How can a small helical protein cover a long stretch of aromatic and aliphatic side chains while accommodating the charged residues around it? That is the problem posed by this site on poly(A) polymerase from Enterobacterales.

Target sequence: MLLRDNIFGSIEEDAQRRDFTINSLYYSVADFTVRDYVGGMKDLKDGVIRLIGNPETRYREDPVRMLRAVRFAAKLGMRISPETAEPIPRLATLLNDIPPARLFEESLKLLQAGYGYETYKLLCEYHLFQPLFPTITRYFTENGDSPMERIIEQVLKNTDTRIHNDMRVNPAFLFAAMFWYPLLETAQKIAQESGLTYHDAFALAMNDVLDEPAVHWQSPNV

Starting binder: EDDDDDDEDDEEAEERFFKFLPSLMKALKKLFKHYDVIMVLIRAIDRSKNPEEREELEAMLAMLAYEILEDEVEEEEEEEEEEE

A model of the two together, with the target as the first chain:
Amino acid sequence: MLLRDNIFGSIEEDAQRRDFTINSLYYSVADFTVRDYVGGMKDLKDGVIRLIGNPETRYREDPVRMLRAVRFAAKLGMRISPETAEPIPRLATLLNDIPPARLFEESLKLLQAGYGYETYKLLCEYHLFQPLFPTITRYFTENGDSPMERIIEQVLKNTDTRIHNDMRVNPAFLFAAMFWYPLLETAQKIAQESGLTYHDAFALAMNDVLDEPAVHWQSPNV
Amino acid sequence: EDDDDDDEDDEEAEERFFKFLPSLMKALKKLFKHYDVIMVLIRAIDRSKNPEEREELEAMLAMLAYEILEDEVEEEEEEEEEEE
């Protein structure tokens, strides 16, 4: 397996800079060997995702690393080591400090690469789905069995199947499916309170639901 | 393979994100024009107790939504021409 070009002089420093041990395997074209500076080969054999360095420190440096741990676990069918996993539910709210555009890019990598269903389940298990999509999770049930939650799961399975069949995936469709129920409930509330038609209330609901993570509503009428 | 070389330019990420949001809202508006049909399928999915039947209904919903989004693009092009 060829993971990277060989740069022997700085490889040890580069290996420590990587996030996960399995991502730090290096191939030397000079002697046709794999070099392992951080224990990635053992973790690969054991099927383990392990963060290099102190997990809590590394997550506080960049909370997106928690999303990457889940992404690689789902992509490779591996488990997250106990030491790497333990801080994640406690630190998940640090994602609230990440710019929405960056979280959008990460959500595409998480949900539209062919393993979105497994990734979604792990995100929920580690409390990471809420900070990614706080508007959606507001409507989740405690038992995890609502029409919205079932539809999200089925749409992710459909998306994974389309990707595995080399079919095009439209990001707007996946996100529309995920936001559908929150938008309908918000529109119904607006229509009841304002007397607007349901169609006009839906247009207003889109602004409320899709802009909620943004701080553009900083001056509410209180 | 894919590793952590995401050296993203925040300005480029913001541009993609802000371009995506209007597209998402437009897609939702177009899907909402077909609310009744979409909700029939969603309610059937919710009532289904057979996982295979539910998966078929989800595939039908996805196919319907894809067709609606394609037709709405054609409709918008016609509306723009009429406004000119």
């Amino acid at each position: 397996m060829l993971l990277r070009d060989n740069i022997f002089g700085s490889i040890e420093e580069d290996a420590q800079r990587r996030d996960f041990t399995i991502n730090s395997l290096y191939y030397s074209v000079a002697d046709f060997t794999v070099r392992d500076y951080v224990g990635g080969m053992k973790d690969l054999k054991d099927g383990v995702i392990r963060l290099i360095g102190n997990p809590e420190t590394r997550y506080r440096e960049d909370p997106v690393r928690m999303l990457r741990a889940v992404r690689f676990a789902a992509k490779l069918g591996m488990r997250i080591s106990p030491e790497t996993a333990e801080p994640i539910p406690r630190l998940a709210t640090l994602l609230n400090d990440i710019p929405p555009a960056r979280l959008f890019e990460e959500s595409l990598k998480l949900l539209q690469a062919g393993y979105g269903y497994e990734t979604y389940k792990l995100l929920c298990e580690y409390h990471l789905f809420q900070p990614l999509f706080p508007t959606i999770t507001r409507y989740f049930t405690e038992n995890g069995d609502s029409p919205m939650e079932r539809i999200i799961e089925q749409v992710l399975k459909n998306t994974d199947t389309r990707i595995h069949n080399d079919m095009r995936v439209n990001p707007a469709f996946l996100f529309a499916a995920m936001f559908w129920y929150p938008l309908l409930e918000t529109a119904q509330k607006i229509a009841q309170e304002s007397g607007l038609t349901y169609h006009d209330a839906f247009a207003l609901a889109m602004n409320d639901v899709l802009d909620e993570p943004a701080v553009h509503w900083q001056s509410p009428n209180v | 393979e894919d590793d952590d070389d995401d050296d993203e330019d925040d300005e480029e990420a913001e541009e993609r994100f802000f371009k995506f949001l209007p597209s998402l809202m437009k897609a939702l508006k177009k899907l909402f024009k077909h609310y009744d049909v979409i909700m029939v399928l969603i309610r059937a999915i919710d009532r289904s107790k057979n996982p295979e039947e539910r998966e078929e209904l989800e595939a039908m919903l996805a196919m319907l939504a894809y067709e609606i989004l394609e037709d709405e693009v054609e409709e918008e092009e016609e509306e723009e021409e009429e406004e000119e």

The binder has 84 residues, so any higher number belongs to the target; target residues with lower numbers are identified as such. All structures and effects come from computational prediction, and none is confirmed by experiment. Each mutant is compared with the reference, meaning the best design so far.

The mutant p.Phe20Ala is predicted to improve binding and becomes the reference. Phe20, in the binder's first helix, lies against Phe104, Pro171, Ala172 and Phe175, whereas alanine has no consistent partner. The binder shifts, bringing Leu24 onto Phe104 and Leu28 onto Phe175 at the cost of some of their earlier contacts. Removing the ring may let the helix settle more comfortably.

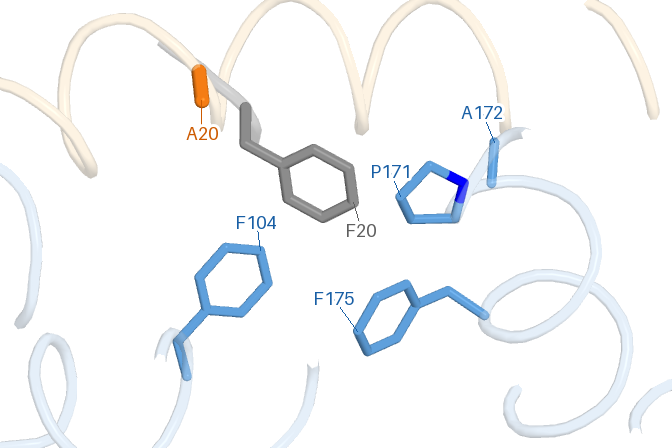
The change p.Phe20Ala, with the old side chain in gray, the new in orange, and target Phe104, Pro171, Ala172 and Phe175 in blue. These views use one predicted model apiece and draw its polar contacts as dashes; a bond that most other predictions lack is treated as absent in the text.

For p.Met25Arg/p.Ile42Phe, the predicted effect is strongly negative. In the reference, Met25 touches Leu210, and Ile42 touches Ile151 and Trp180. The mutant cannot be placed reliably on the target, so either the new charge or the added bulk could be disrupting these nonpolar contacts.

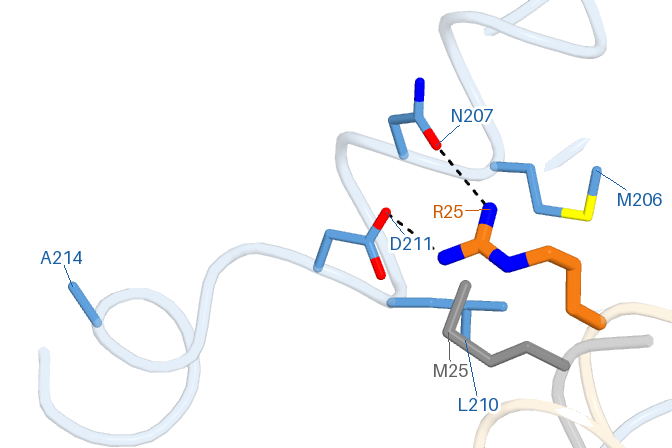
The change p.Met25Arg beside target Met206, Asn207, Leu210 and Asp211.

The pair p.Asp3Glu/p.Pro22Lys is expected to help, and both changes are kept. Asp3, in the binder's opening loop, only grazes target Asn23 and Arg68. Glu3 has no lasting contact, nor does either residue at position 22. The binder moves, returning Leu24 to Ala176 and Leu210, and Leu28 to Leu183, but contacts at the changed positions do not explain the gain.

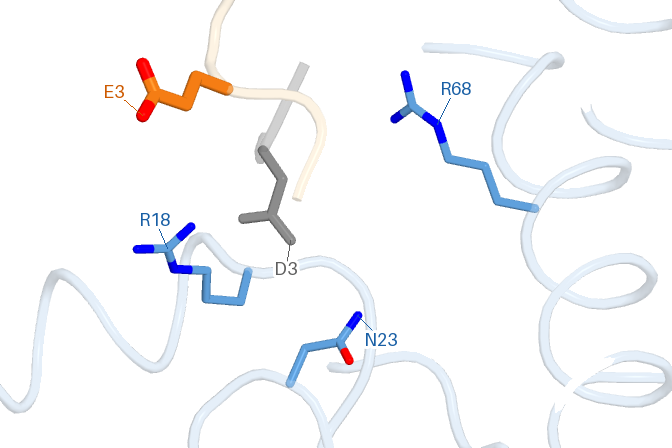
The change p.Asp3Glu with target Arg18, Asn23 and Arg68.

Introducing p.Asp2Met/p.Ile38Phe is predicted to impair binding. Loop position 2 has no stable partner before or after, while both Ile38 and Phe38 meet Trp180. As the binder shifts, Met39 loses Trp180 and Phe32 loses Leu184. The larger ring may displace its neighbors, though it is not tested alone.

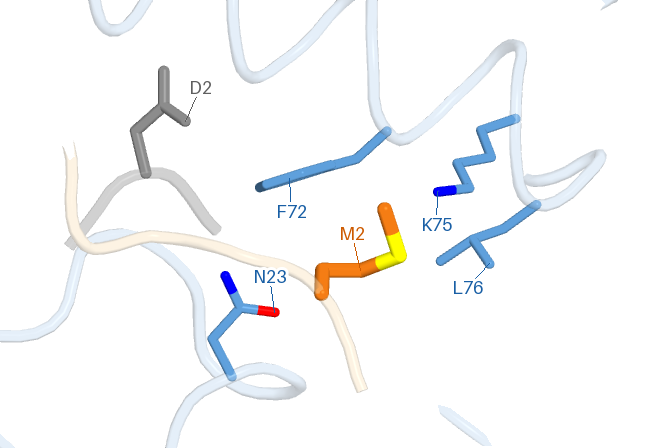
The change p.Asp2Met near target Asn23, Phe72, Lys75 and Leu76, with the old binder superimposed on the new pose.

The combination p.Leu31Arg/p.Ala62Glu is expected to hurt badly. Leu31 normally rests on Trp180, and Ala62, in the second helix, lies just within reach of Asn158 and Phe173. No dependable bound arrangement emerges for the mutant. Both changes put charge beside aromatic surface, where shedding water is probably costly.

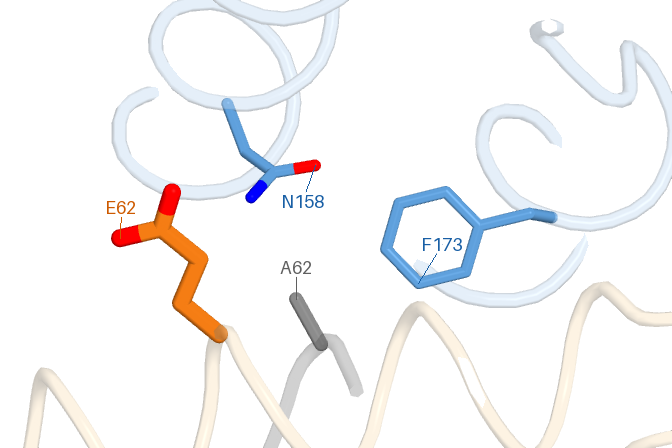
The change p.Ala62Glu near target Asn158 and Phe173, with the mutant superimposed on the earlier pose.

With p.Ala13Val/p.Glu58Val, the predicted effect is positive, and this mutant becomes the reference. Val13 sits against Ala101 and Glu105, which alanine hardly reaches. Val58 keeps the glutamate's contact with Gln154 and adds Asn158. Elsewhere, Leu21 gains Trp217, Ala62 settles on Phe173, and Ile45 replaces Ile42 at Ile151. Compact branched side chains plausibly fill small gaps, but neither valine can be credited separately.

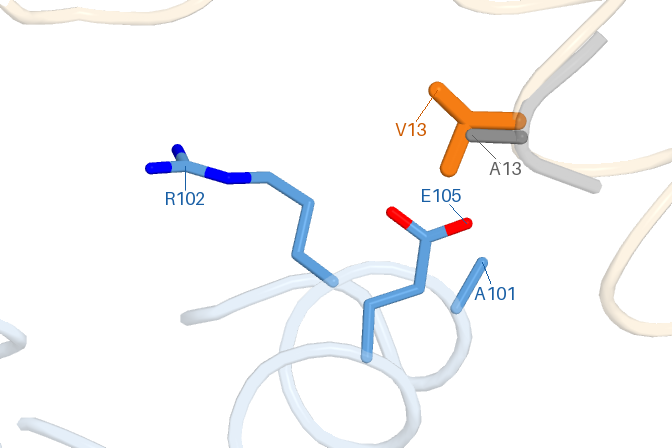
The change p.Ala13Val beside target Ala101, Arg102 and Glu105.

The single change p.Met63Asp leaves predicted binding about the same and is not kept. Met63, in the second helix, has no regular partner; aspartate forms a salt bridge with Arg162, while Phe17 loses Trp217. An ion pair may gain little over leaving both charges hydrated.

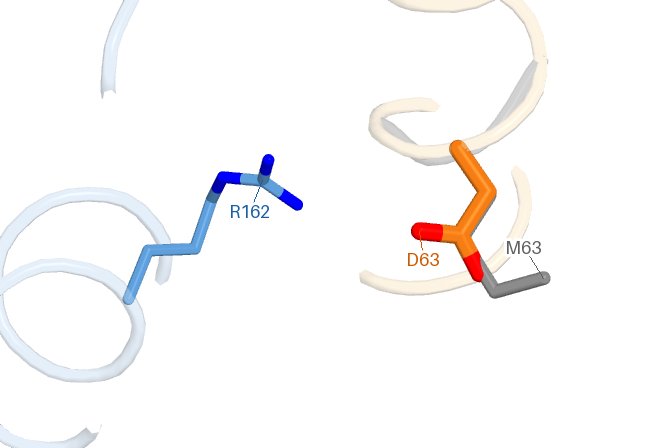
The change p.Met63Asp with target Arg162.

The mutant p.Met39Leu/p.Leu69Val is expected to hurt. Met39 spans Trp180 and Leu184, but leucine only brushes Leu184. Position 69 trades a marginal contact with Asn170 for packing against Phe173, and the binder shifts. Losing methionine's flexible reach is one possible cause.

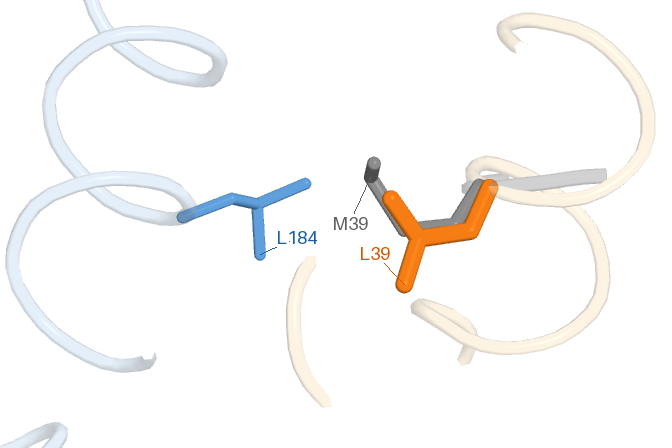
The change p.Met39Leu near target Leu184, with the old binder superimposed on the new pose.

Combining p.Phe17Tyr/p.Ile42Phe is predicted to impair binding severely. Tyr17 retains Pro100, Ala101 and Phe104 but loses Trp217. Phe42 adds Ile151 to the isoleucine's partners, Trp180 and Tyr181. The binder moves, separating Leu28 from Phe202 and Val58 from Asn158. Either enlarged side chain might unseat the first helix.

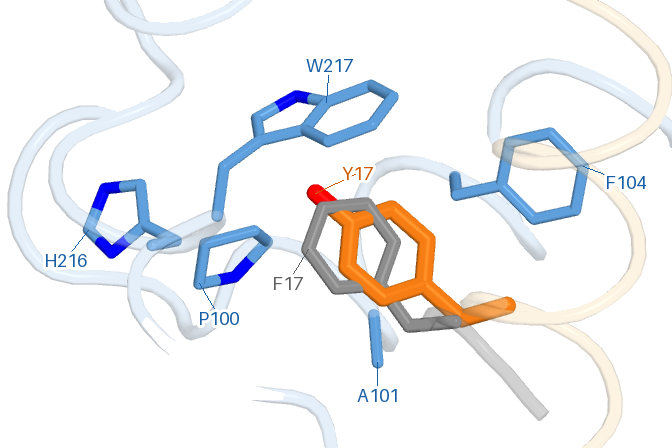
The change p.Phe17Tyr among target Pro100, Ala101, Phe104, His216 and Trp217.

A large negative effect is predicted for p.Ala65Ile. Ala65, in the second helix, lies against Phe173, while isoleucine meets Ala177 instead. In the shifted complex, Leu28 loses Phe202, Met39 loses Trp180 and Ile45 loses Ile151. There seems to be room here for a methyl group, with a bulky branched chain disturbing even the other helix.

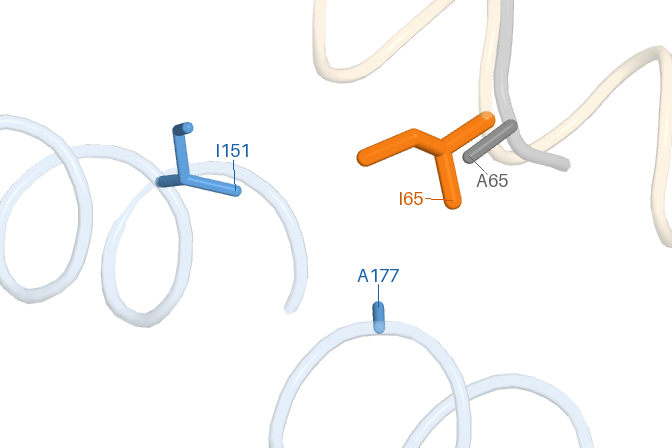
The change p.Ala65Ile near target Ile151 and Ala177, with the old binder superimposed on the new pose.

On its own, p.Phe17Tyr is expected to hurt greatly. The ring keeps Pro100, Ala101 and Phe104 but exchanges Trp217 for His216, hydrogen bonding to its backbone. The binder shifts, and despite new salt bridges from its opening loop, Leu28 loses Phe202, Ile45 loses Ile151 and Asp46 loses its salt bridge to Arg150. Accommodating one hydroxyl apparently costs packing far away. This change could also account for the result of its earlier pairing.

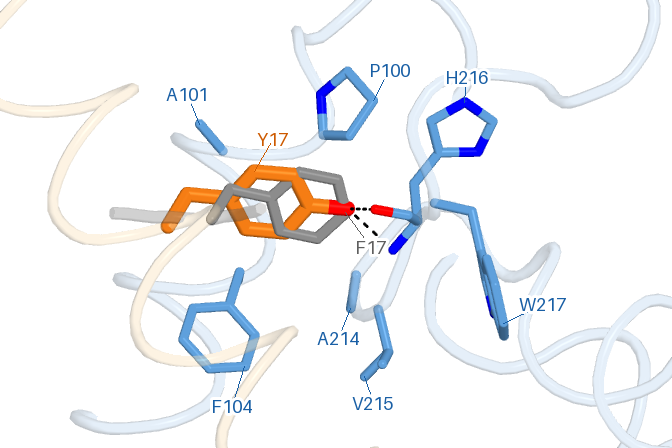
The change p.Phe17Tyr with target Pro100, Phe104, Val215, His216 and Trp217.

The predicted effect of p.Ile38Leu/p.Ile42Phe is strongly negative. Leu38 preserves the contact with Trp180, and Phe42 reaches Pro147 and Ile151 as well as Trp180 and Tyr181. Farther along the displaced helix, however, Phe17 and Leu21 both lose Trp217. Every mutant containing Phe42 so far fares much worse, suggesting that the ring is too large, although it always comes with another change.

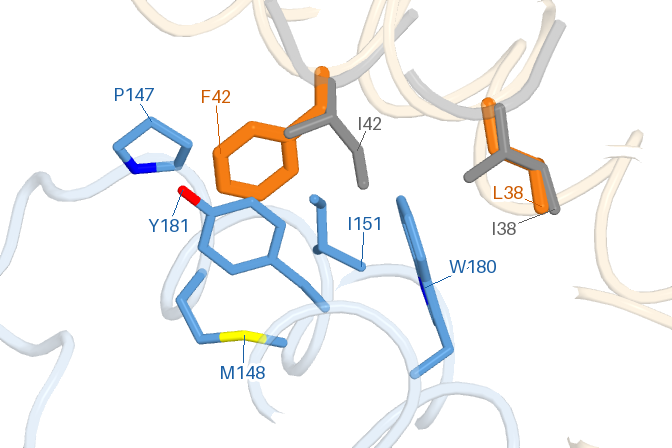
The changes p.Ile38Leu/p.Ile42Phe near target Pro147, Ile151, Trp180 and Tyr181, with the old binder superimposed on the new pose.

The pair p.Ala62Leu/p.Leu69Val is predicted to impair binding. Position 62 leaves Phe173 for Gln154 and Val155, while position 69 remains at the fringe, skimming Asn170 and now Phe173. Leu21 loses Trp217 and Leu28 loses Trp180, perhaps because the longer side chain at 62 prevents a close fit.

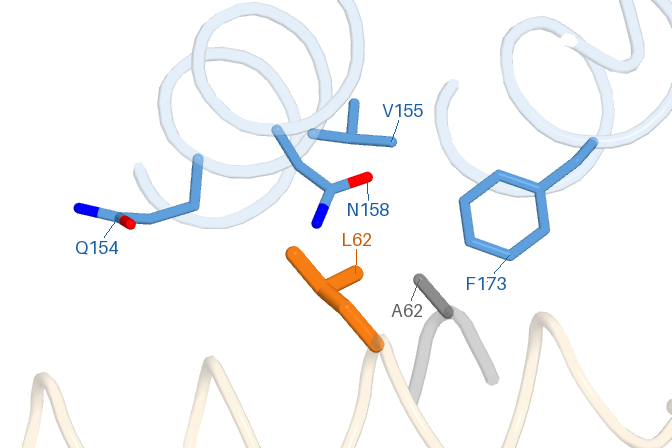
The change p.Ala62Leu beside target Gln154, Val155, Asn158 and Phe173.

For p.Ala62Leu/p.Val73Thr, a negative effect is predicted. Here Leu62 keeps Phe173 and adds Gln154, Val155 and Asn158, but Val58 loses Asn158 and Leu21 again loses Trp217. Neither residue at 73, in the third helix, engages the target consistently. The shared leucine is therefore the likelier cause in both mutants, though it is never isolated.

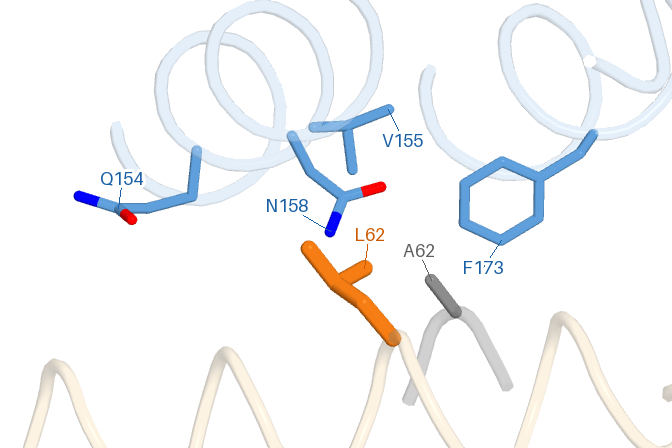
The change p.Ala62Leu with target Gln154, Val155, Asn158 and Phe173.

Essentially no effect is expected from p.Leu21Ile, so the reference stands. Leu21, in the first helix, contacts Leu210, Trp217 and Ser219, whereas isoleucine only grazes Leu210. The contacts do not explain why this loss is tolerated.

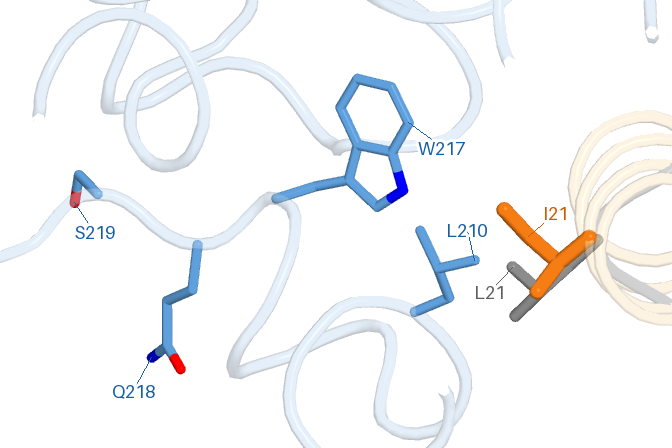
The change p.Leu21Ile among target Leu210, Trp217, Gln218 and Ser219.

The mutant p.Phe18Gln/p.Met25Arg is predicted to be roughly neutral and is not adopted. Gln18 gives up the ring's contact with Pro220 and lightly touches Gln218 and Ser219. Arg25 replaces packing against Met206 with a hydrogen bond to Asn207 and a salt bridge to Asp211, which may offset the losses. Arginine can thus be accommodated here, adding to the suspicion of Phe42 in the earlier pair, although the reference has since changed.

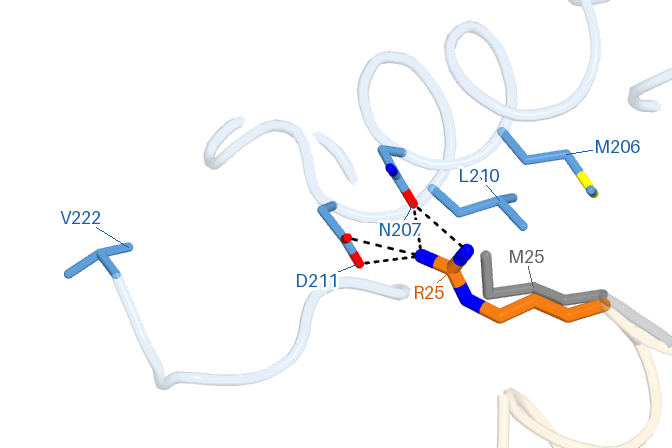
The change p.Met25Arg with target Met206, Asn207, Leu210 and Asp211.

The best design overall carries p.Asp3Glu/p.Ala13Val/p.Phe20Ala/p.Pro22Lys/p.Glu58Val. Its interface is modelled with confidence, and its predicted binding is far better than that of the starting binder.

Final sequence: EDEDDDDEDDEEVEERFFKALKSLMKALKKLFKHYDVIMVLIRAIDRSKNPEEREELVAMLAMLAYEILEDEVEEEEEEEEEEE

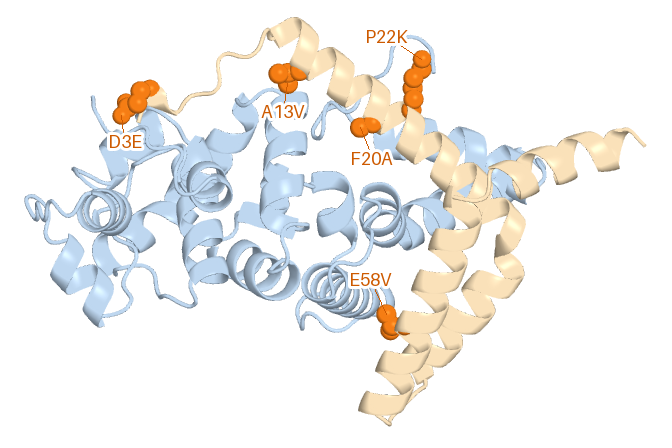
The final complex, with the target in pale blue, the binder in pale orange and side chains that differ from the start as orange spheres.

Against this target, the predictions favor a long nonpolar face on the binder's first helix. Phe17 supplies a ring without a hydroxyl beside Phe104 and Trp217. Leu24 and Leu28 cover the surface around Ala176, Phe32 and Tyr35 meet Leu184 and Tyr198, and Leu31, Ile38, Met39 and Ile42 gather around Trp180. Alanine is favored at 20 and 65, and probably at 62, with the latter two lying against Phe173. Valines at 13 and 58 are favored as a pair. Charged residues complete the interface, with Arg16, Asp46 and Glu70 pairing with Glu105, Arg150 and Arg168, respectively.

The predictions argue most clearly against tyrosine at 17 and isoleucine at 65. Evidence from paired changes also discourages phenylalanine at 38 or 42, leucine at 62, and charge at 31 or 62. An extra hydrogen bond or salt bridge does not guarantee a predicted gain, so judge each side chain by whether the rest of the interface stays seated around it.